# Shaping a minibinder against a Helicobacter Sel1 repeat protein

The binder covers a mostly helical surface of its target, a Sel1 repeat family protein from Helicobacter. Leucines and aromatic side chains lie there among several lysines, which offer both a charged tip for salt bridges and a hydrocarbon stem for packing.

Target sequence: MGNFLSKVFLVTLVIVLSGCKGKVENLKEALSKYQDRNFKEALFYFERACLEGQIYACQMTASLYLNGKAGSKSKAKSLKALEYACQWGDTSSCKITYHSYNTLALSPLANKMLEYGCQGGESELCSQLALNLYKNKNFKSSLETANKACYGGSLKGCHFYLALAQKYNPDPLKIKAIEIQIQKLIPQKKI

Starting binder, 63 residues: MRIREAFREYARESGSEVDEDDEELVEWLARKGSESARVALEMILREFLSERYAREFLRAVRQ

Co-folded model of the target and the binder:
Amino acid sequence: MGNFLSKVFLVTLVIVLSGCKGKVENLKEALSKYQDRNFKEALFYFERACLEGQIYACQMTASLYLNGKAGSKSKAKSLKALEYACQWGDTSSCKITYHSYNTLALSPLANKMLEYGCQGGESELCSQLALNLYKNKNFKSSLETANKACYGGSLKGCHFYLALAQKYNPDPLKIKAIEIQIQKLIPQKKI
Amino acid sequence: MRIREAFREYARESGSEVDEDDEELVEWLARKGSESARVALEMILREFLSERYAREFLRAVRQ
């Protein structure tokens, strides 16, 4: 049982789990070309599979554009592939693309990455989205998003949510609940 | 310190538009002084102000 047989089994398992024959064929071709070190053709099929919703193919596309193994090095095309991965639910890609687009002052794209990342359960991106919603005067959505960030595990999100609740909607039971959540998120002292 | 007026001036010099609700929240958080208020204040200041002005404002409030 060599690495070749393990790779064939893994590809077969991915095919069964995805359940979509058209998408599987592009991913299957990409993996075959990649195994043969034909990175230019692998990239071609990975790009197609990425556009069809295959997160792994998006990640491979981004890697091949970043390292230039396929003969074409492009940070912009790498970021675009990660943008698709984010859209398809890869919240790690949402974090990377948010940072890059925010640094480039591409605010609509950066905010879209926050929306996808928060929707996918990345609580720190929810915290930033809540701030952006507040700044844009979308106060109801800001509070709802801050709540999601807090109970999703963001300590910053909890602090922001608590402050807004104390200022604008002081309910002793809600405030106590948020304070309890904060205590759960703070690292415990060891005796 | 005139917290609302200082915030409005720093926001103007940072190229940010702020309104009376923003000024009131910043003042309330600065006067509240709790850990949650301090964290929220820093988050808001870094969103509205340049990094230099956010740091200067936070330093002044802590005095």
């Amino acid at each position: 049982m060599g690495n070749f047989l393990s790779k064939v089994f893994l590809v077969t398992l991915v095919i069964v789990l995805s359940g979509c024959k058209g998408k599987v064929e592009n991913l299957k071709e990409a993996l075959s070309k990649y195994q043969d070190r034909n990175f230019k053709e692998a990239l071609f099929y990975f790009e197609r599979a990425c556009l069809e919703g295959q997160i792994y193919a998006c990640q491979m596309t981004a890697s091949l554009y970043l390292n230039g193994k396929a003969g074409s090095k492009s940070k912009a095309k790498s970021l675009k592939a990660l943008e698709y991965a984010c859209q398809w639910g890869d919240t790690s890609s949402c974090k990377i693309t948010y940072h890059s687009y925010n640094t480039l002052a591409l605010s609509p794209l950066a905010n879209k990455m926050l929306e996808y990342g928060c929707q996918g359960g990345e609580s720190e991106l929810c915290s930033q989205l809540a701030l952006n919603l507040y700044k844009n005067k979308n106060f109801k959505s800001s509070l709802e998003t801050a709540n999601k960030a807090c109970y999703g595990g963001s300590l910053k999100g909890c602090h922001f949510y608590l402050a807004l609740a104390q200022k604008y909607n002081p309910d002793p039971l809600k405030i106590k609940a948020i304070e309890i959540q904060i205590q759960k998120l703070i690292p415990q002292k060891k005796i | 310190m005139r917290i609302r007026e200082a915030f409005r001036e720093y926001a103007r010099e940072s190229g940010s538009e702020v309104d009376e609700d923003d000024e009131e929240l910043v003042e309330w958080l600065a006067r509240k002084g709790s850990e949650s208020a301090r964290v929220a204040l820093e988050m808001i200041l870094r969103e509205f102000l340049s990094e230099r002005y956010a740091r200067e404002f936070l330093r002044a409030v802590r005095q």

Nothing here rests on measurement; every structure and every outcome is predicted.

The binder meets the target through its second and third helices and a loop. Each variant is built on, and compared with, the best design so far, called the current lead.

## Glutamate 24 to tyrosine

Binder Glu24, in helix 2, lies against target Lys167 and forms a salt bridge with it. With tyrosine here, predicted affinity falls far below that of the starting design. Tyr24 finds no lasting contact, so the likely cost is a charge pair given up for nothing in return.

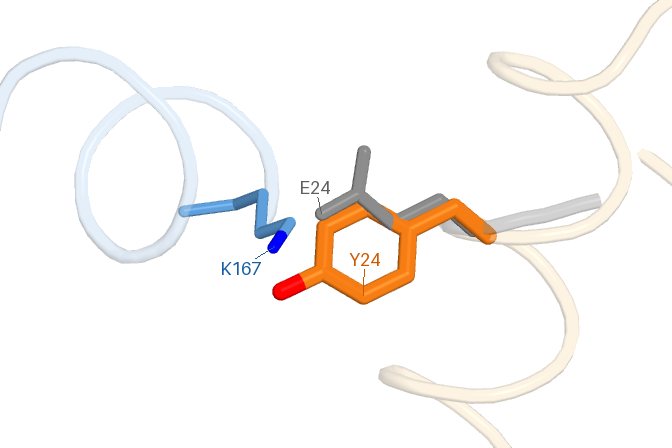
Glutamate 24 to tyrosine beside target Lys167, with the old side chain gray, the new one orange and the target blue. Only one of the repeated predictions is pictured each time, with dashes for its possible hydrogen bonds; some don't hold up in repeat predictions, and the text doesn't count them.

## Glutamate 47 to aspartate

Binder Glu47, in helix 3, hydrogen-bonds to target Gln128 and meets Lys135 through packing and a backbone hydrogen bond. When aspartate is tried, modelled binding drops.

Asp47 keeps the Gln128 bond and touches Leu131, but a salt bridge replaces the earlier Lys135 contacts. Elsewhere, a salt bridge to target Lys137 passes from binder Asp22 to Asp21. The shorter side chain may seat the binder less well.

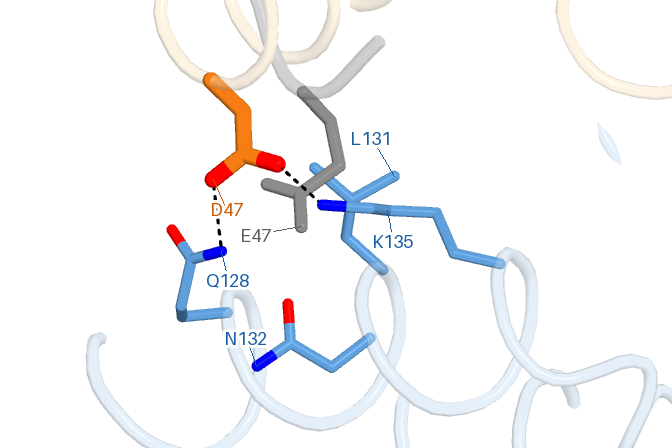
Glutamate 47 to aspartate, with target Gln128, Leu131, Asn132 and Lys135.

## Serine 36 to aspartate

Binder Ser36, in helix 3, hydrogen-bonds to target His159 and nestles against it and Leu162. Predicted binding after the change to aspartate is greatly reduced.

Asp36 keeps those contacts, so they alone do not explain the result. Binder Leu25 does lose target Tyr168, and binder Met43 loses Phe160. Perhaps a carboxylate, costly to strip of water, fits poorly in this spot.

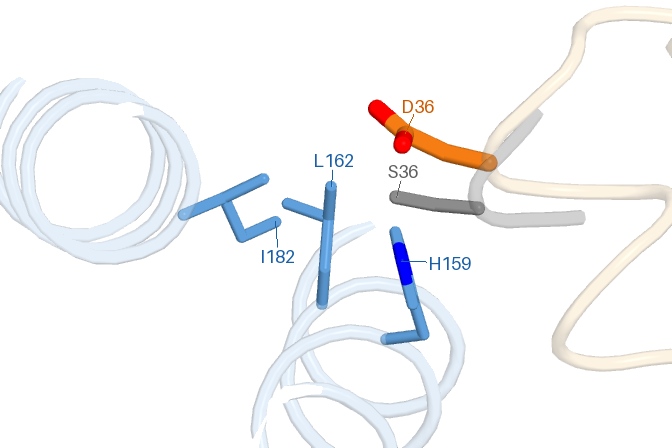
Serine 36 to aspartate, with target His159, Leu162 and Ile182.

## Aspartate 19 to arginine and serine 36 to glutamate

Binder Asp19, in the loop, forms a salt bridge with target Lys137, while Ser36 sits against target His159 and Leu162. Arginine at 19 with glutamate at 36 is predicted to be highly unfavorable for binding.

The binder can no longer be placed reliably. Arginine may repel Lys137, and glutamate again puts an acid at 36, but the two effects cannot be separated.

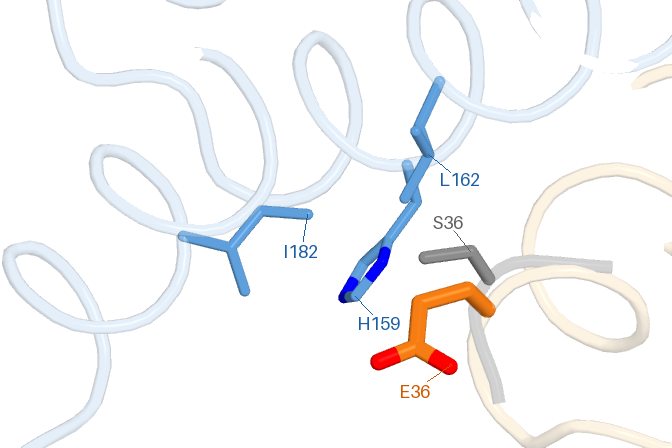
Serine 36 to glutamate, with the variant laid onto the earlier design's pose near target His159, Leu162 and Ile182.

## Leucine 29 to phenylalanine

Binder Leu29, in helix 2, only grazes target Ala163. The phenylalanine variant underperforms the current lead by a wide margin in the predictions. No trustworthy bound arrangement emerges. Light contact need not mean spare room, and a rigid ring may be too bulky here.

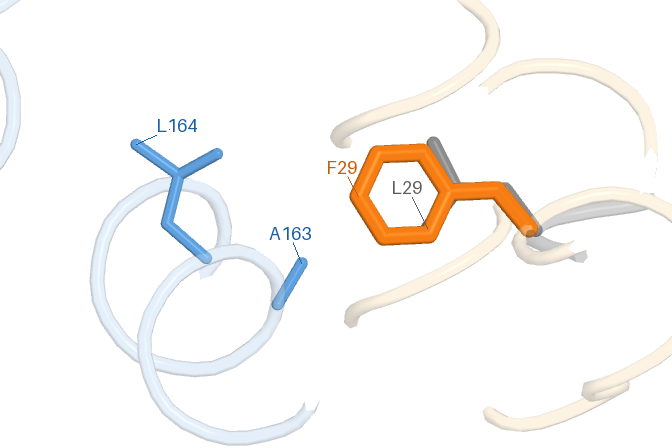
Leucine 29 to phenylalanine, with target Ala163 and Leu164.

## Aspartate 19 to glutamate and glutamate 24 to aspartate

Binder Asp19 and Glu24 pair with target Lys137 and Lys167, respectively. With the first acid lengthened and the second shortened, predicted affinity roughly matches the current lead, which stays in place.

Glu19 rests against Lys137 and Asp24 just brushes Lys167, with neither salt bridge retained. This refines the reading of tyrosine 24: negative charge near these lysines may matter more than an exact pairing.

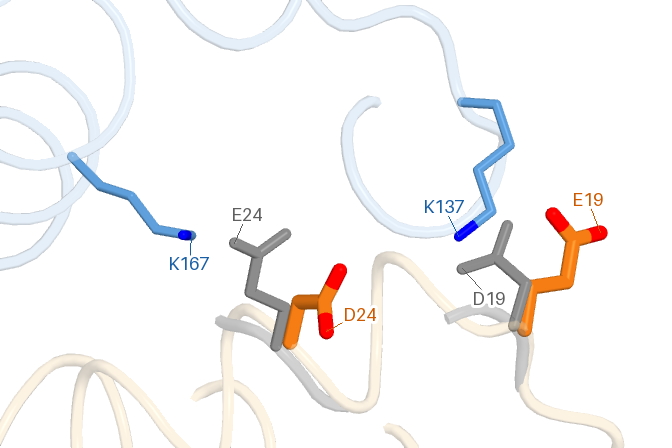
Aspartate 19 to glutamate and glutamate 24 to aspartate, with target Lys137 and Lys167.

## Aspartate 21 to proline and phenylalanine 48 to tyrosine

Binder Asp21, in helix 2, lightly contacts target Tyr134 and Tyr168, and binder Phe48, in helix 3, leans on Lys135. When proline and tyrosine are tried together, modelled binding drops sharply.

Pro21 has no stable partner and Tyr48 scarcely reaches Lys135. Binder Asp19 and Asp22 lose their salt bridges to Lys137, and Glu47 loses its backbone bond to Lys135. Proline may distort the helix, or the added hydroxyl may disturb packing; either change could be responsible.

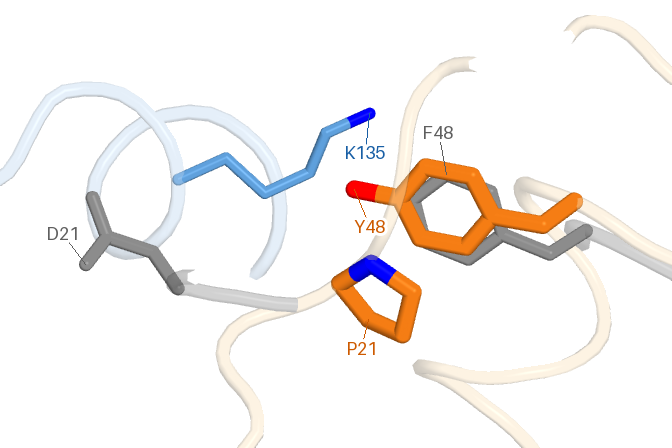
Phenylalanine 48 to tyrosine and aspartate 21 to proline, with target Lys135 and the old binder laid onto the new pose.

## Glutamate 47 to isoleucine

Binder Glu47 bonds to target Gln128 and lies along Lys135. Predicted binding after the change to isoleucine is about unchanged, and the current lead keeps glutamate.

Ile47 gives up Gln128 but presses against Leu131 and Lys135 and keeps the backbone bond. Set beside aspartate, this suggests that packing and backbone bonding with Lys135 count for more here than charge.

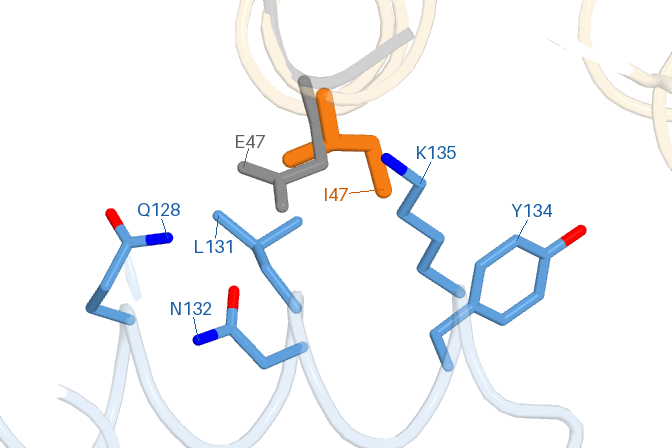
Glutamate 47 to isoleucine, with target Gln128, Leu131, Asn132, Tyr134 and Lys135.

## Tryptophan 28 to phenylalanine

Binder Trp28, in helix 2, lies against target Gln166 and Lys167. The change to phenylalanine is predicted to be favorable for binding, and this variant becomes the current lead.

Phe28 keeps the same partners, and binder Leu29 now settles onto target Ala163. The smaller ring may let this part of the helix sit closer. The gain comes even though binder Glu24 loses Lys167 and Leu25 loses Tyr168.

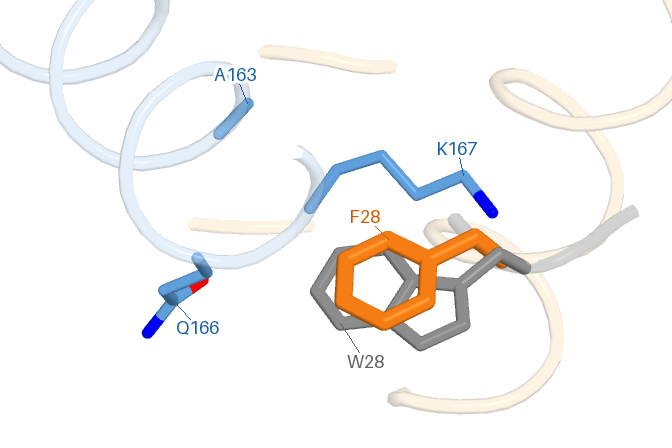
Tryptophan 28 to phenylalanine, with target Ala163, Gln166 and Lys167.

## Leucine 29 to alanine and lysine 32 to glutamine

In helix 2 of the current lead, Leu29 contacts target Ala163 and Lys32 contacts Gln166. The variant with alanine and glutamine is computed to fall far short of that lead.

Its position on the target is uncertain. Together with the phenylalanine result, this hints that leucine's size suits position 29, although the change at 32 may contribute.

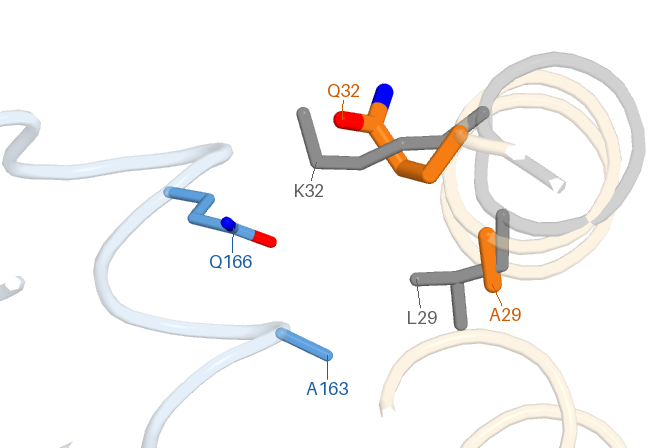
Leucine 29 to alanine and lysine 32 to glutamine, with target Ala163 and Gln166.

## Aspartate 19 to serine and phenylalanine 48 to methionine

Binder Asp19 pairs with target Lys137, and Phe48 rests on Lys135. With serine and methionine in their places, predicted affinity decreases.

Ser19 hydrogen-bonds to Lys137, Met48 shifts to target Tyr134, and binder Glu47 gains a salt bridge with Lys135. These contacts apparently fail to repay the loss of the charge, the ring, or both.

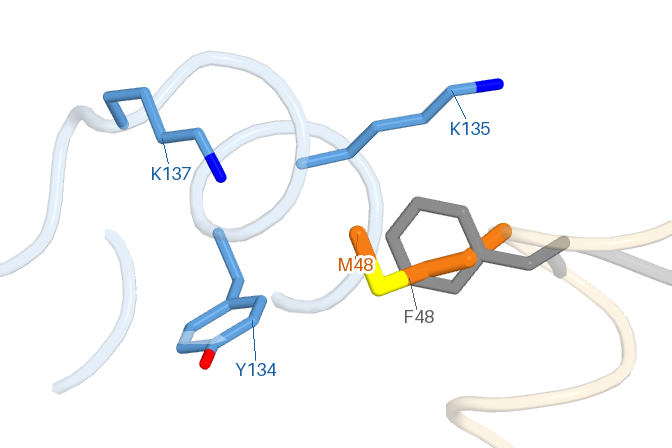
Phenylalanine 48 to methionine, with target Tyr134, Lys135 and Lys137.

## Phenylalanine 48 to arginine

Binder Phe48 offers target Lys135 a flat, nonpolar face. When arginine is tried, modelled binding drops steeply. No dependable complex is predicted, plausibly because the change both removes the ring and sets a positive charge beside a lysine.

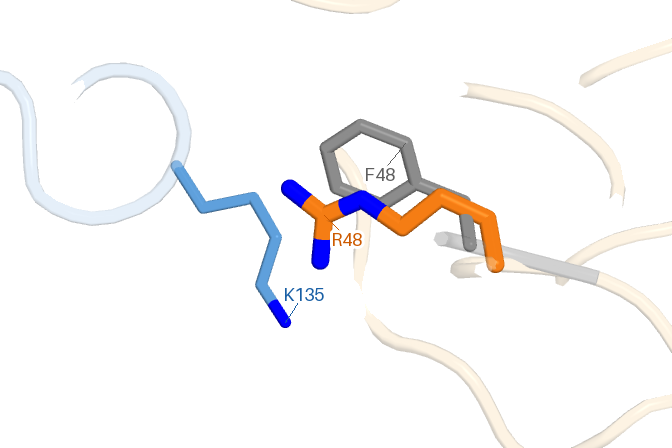
Phenylalanine 48 to arginine, with target Lys135.

## Alanine 40 to lysine

In the current lead, Ala40 of helix 3 sits against target His159. Predicted binding after the change to lysine is much reduced. The binder finds no convincing placement, probably because a long, charged side chain cannot fit where the helices approach so closely.

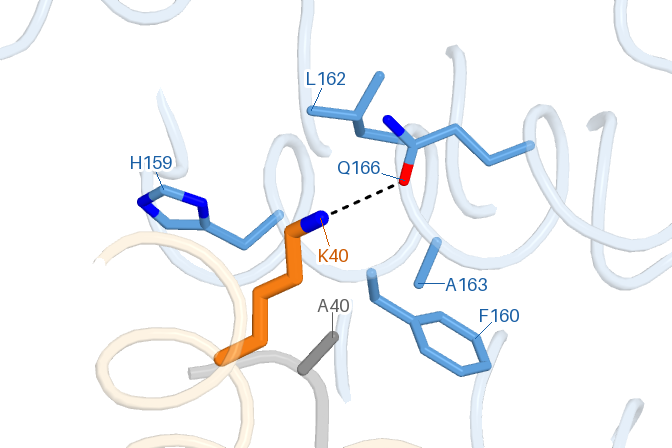
Alanine 40 to lysine, with target His159, Phe160, Leu162, Ala163 and Gln166.

## Aspartate 21 to glutamate and leucine 25 to alanine

In helix 2 of the current lead, Asp21 makes a backbone hydrogen bond with target Tyr134, and Leu25 lies against Tyr134 and Lys167. Glutamate at 21 with alanine at 25 is predicted to favor binding, and both join Phe28 in the current lead.

Glu21 reaches target Phe139 and Tyr168, while Ala25 only skims the surface. Binder Leu29 gains target Leu164 and Ser36 gains packing against His159 and Leu162, though Phe28 loses Gln166. Longer reach at 21 and less bulk at 25 may improve the seating of both helices, but neither change is tested alone.

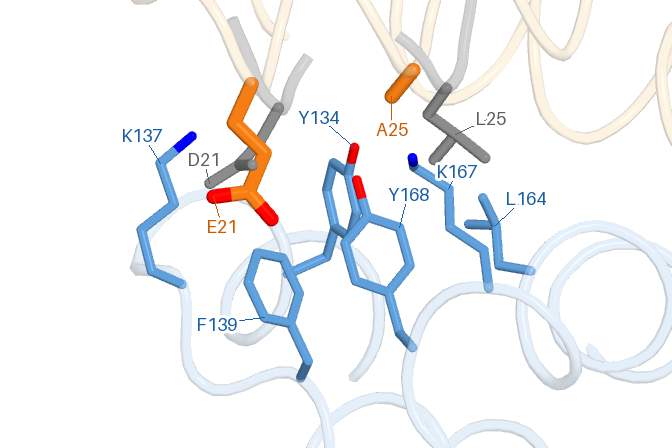
Aspartate 21 to glutamate and leucine 25 to alanine, with target Tyr134, Lys137, Phe139, Leu164, Lys167 and Tyr168.

## Glutamate 21 to arginine

Binder Glu21 lies against target Phe139 and Tyr168. The arginine variant underperforms the current lead in predicted binding.

Arg21 keeps Phe139 but not Tyr168, and binder Ile44 loses target Phe160. New contacts from binder Glu24 to Lys167 and Glu47 to Lys135 do not compensate. Lost aromatic packing and a positive charge near target Lys137 are both plausible causes.

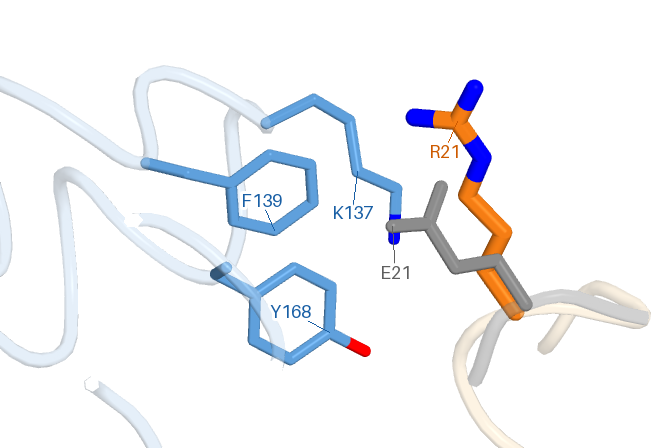
Glutamate 21 to arginine, with target Lys137, Phe139 and Tyr168.

## Phenylalanine 28 to tryptophan and arginine 52 to glutamate

Binder Phe28 rests on target Lys167, while Arg52, in helix 4, has no persistent contact with the target. With tryptophan and glutamate, predicted affinity is about level with the current lead, and neither change is kept.

Trp28 still meets Lys167 and Glu52 stays unengaged, while binder Leu29 and Ser36 lose Ala163. This fits the idea that the larger ring holds Leu29 away, yet no net penalty follows. Phenylalanine's advantage may depend on its neighbors, or the change at 52 may offset a loss.

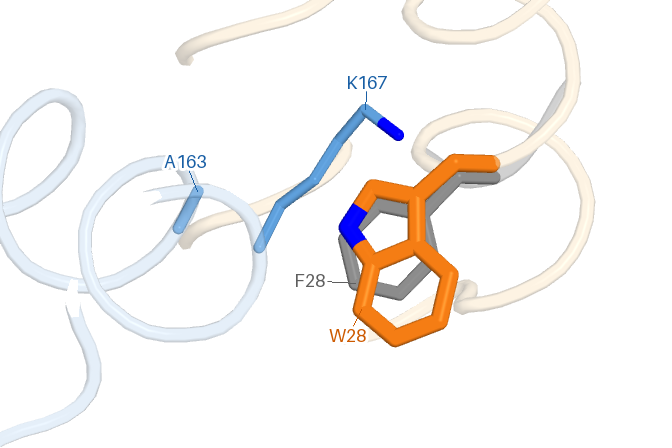
Phenylalanine 28 to tryptophan, with target Ala163 and Lys167.

## The resulting design

The best design overall carries aspartate 21 to glutamate, leucine 25 to alanine and tryptophan 28 to phenylalanine. It is predicted to bind better than the starting design, and its interface is modelled with confidence.

Final sequence: MRIREAFREYARESGSEVDEEDEEAVEFLARKGSESARVALEMILREFLSERYAREFLRAVRQ

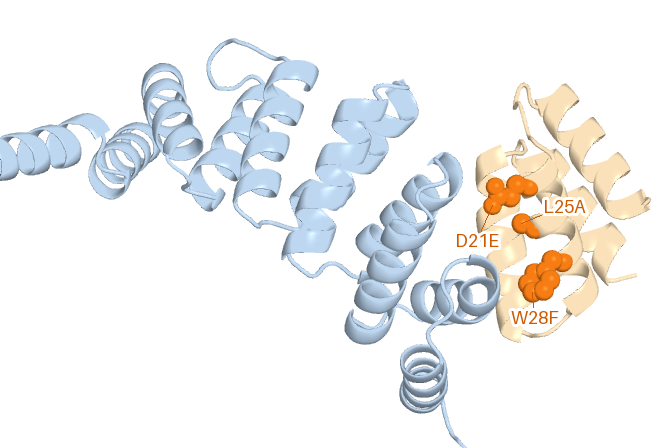
The whole final complex, with the target pale blue, the binder pale orange and side chains that differ from the start as orange spheres.

## What this target wants from a binder

Along binder helix 3, the predictions favor small, uncharged residues at 36 and 40, facing target His159 and Phe160. Binder Val39, Met43 and Ile44 supply nonpolar packing nearby, though none is varied. Position 47 accepts glutamate or isoleucine against target Leu131 and Lys135, and phenylalanine fares best at 48.

In the loop and helix 2, the predictions favor acids at 19 and 24, near the target's lysines, with binder Asp22 also pairing with Lys137. They favor glutamate at 21 together with alanine at 25, an aromatic ring at 28 against target Lys167, and leucine at 29 against Ala163 and Leu164.

They argue against an acid at 36, a positive charge at 21, 40 or 48, tyrosine at 24, phenylalanine at 29 and aspartate at 47. Arginine at 19, proline at 21 and alanine at 29 are also suspect, although each appears only alongside another change.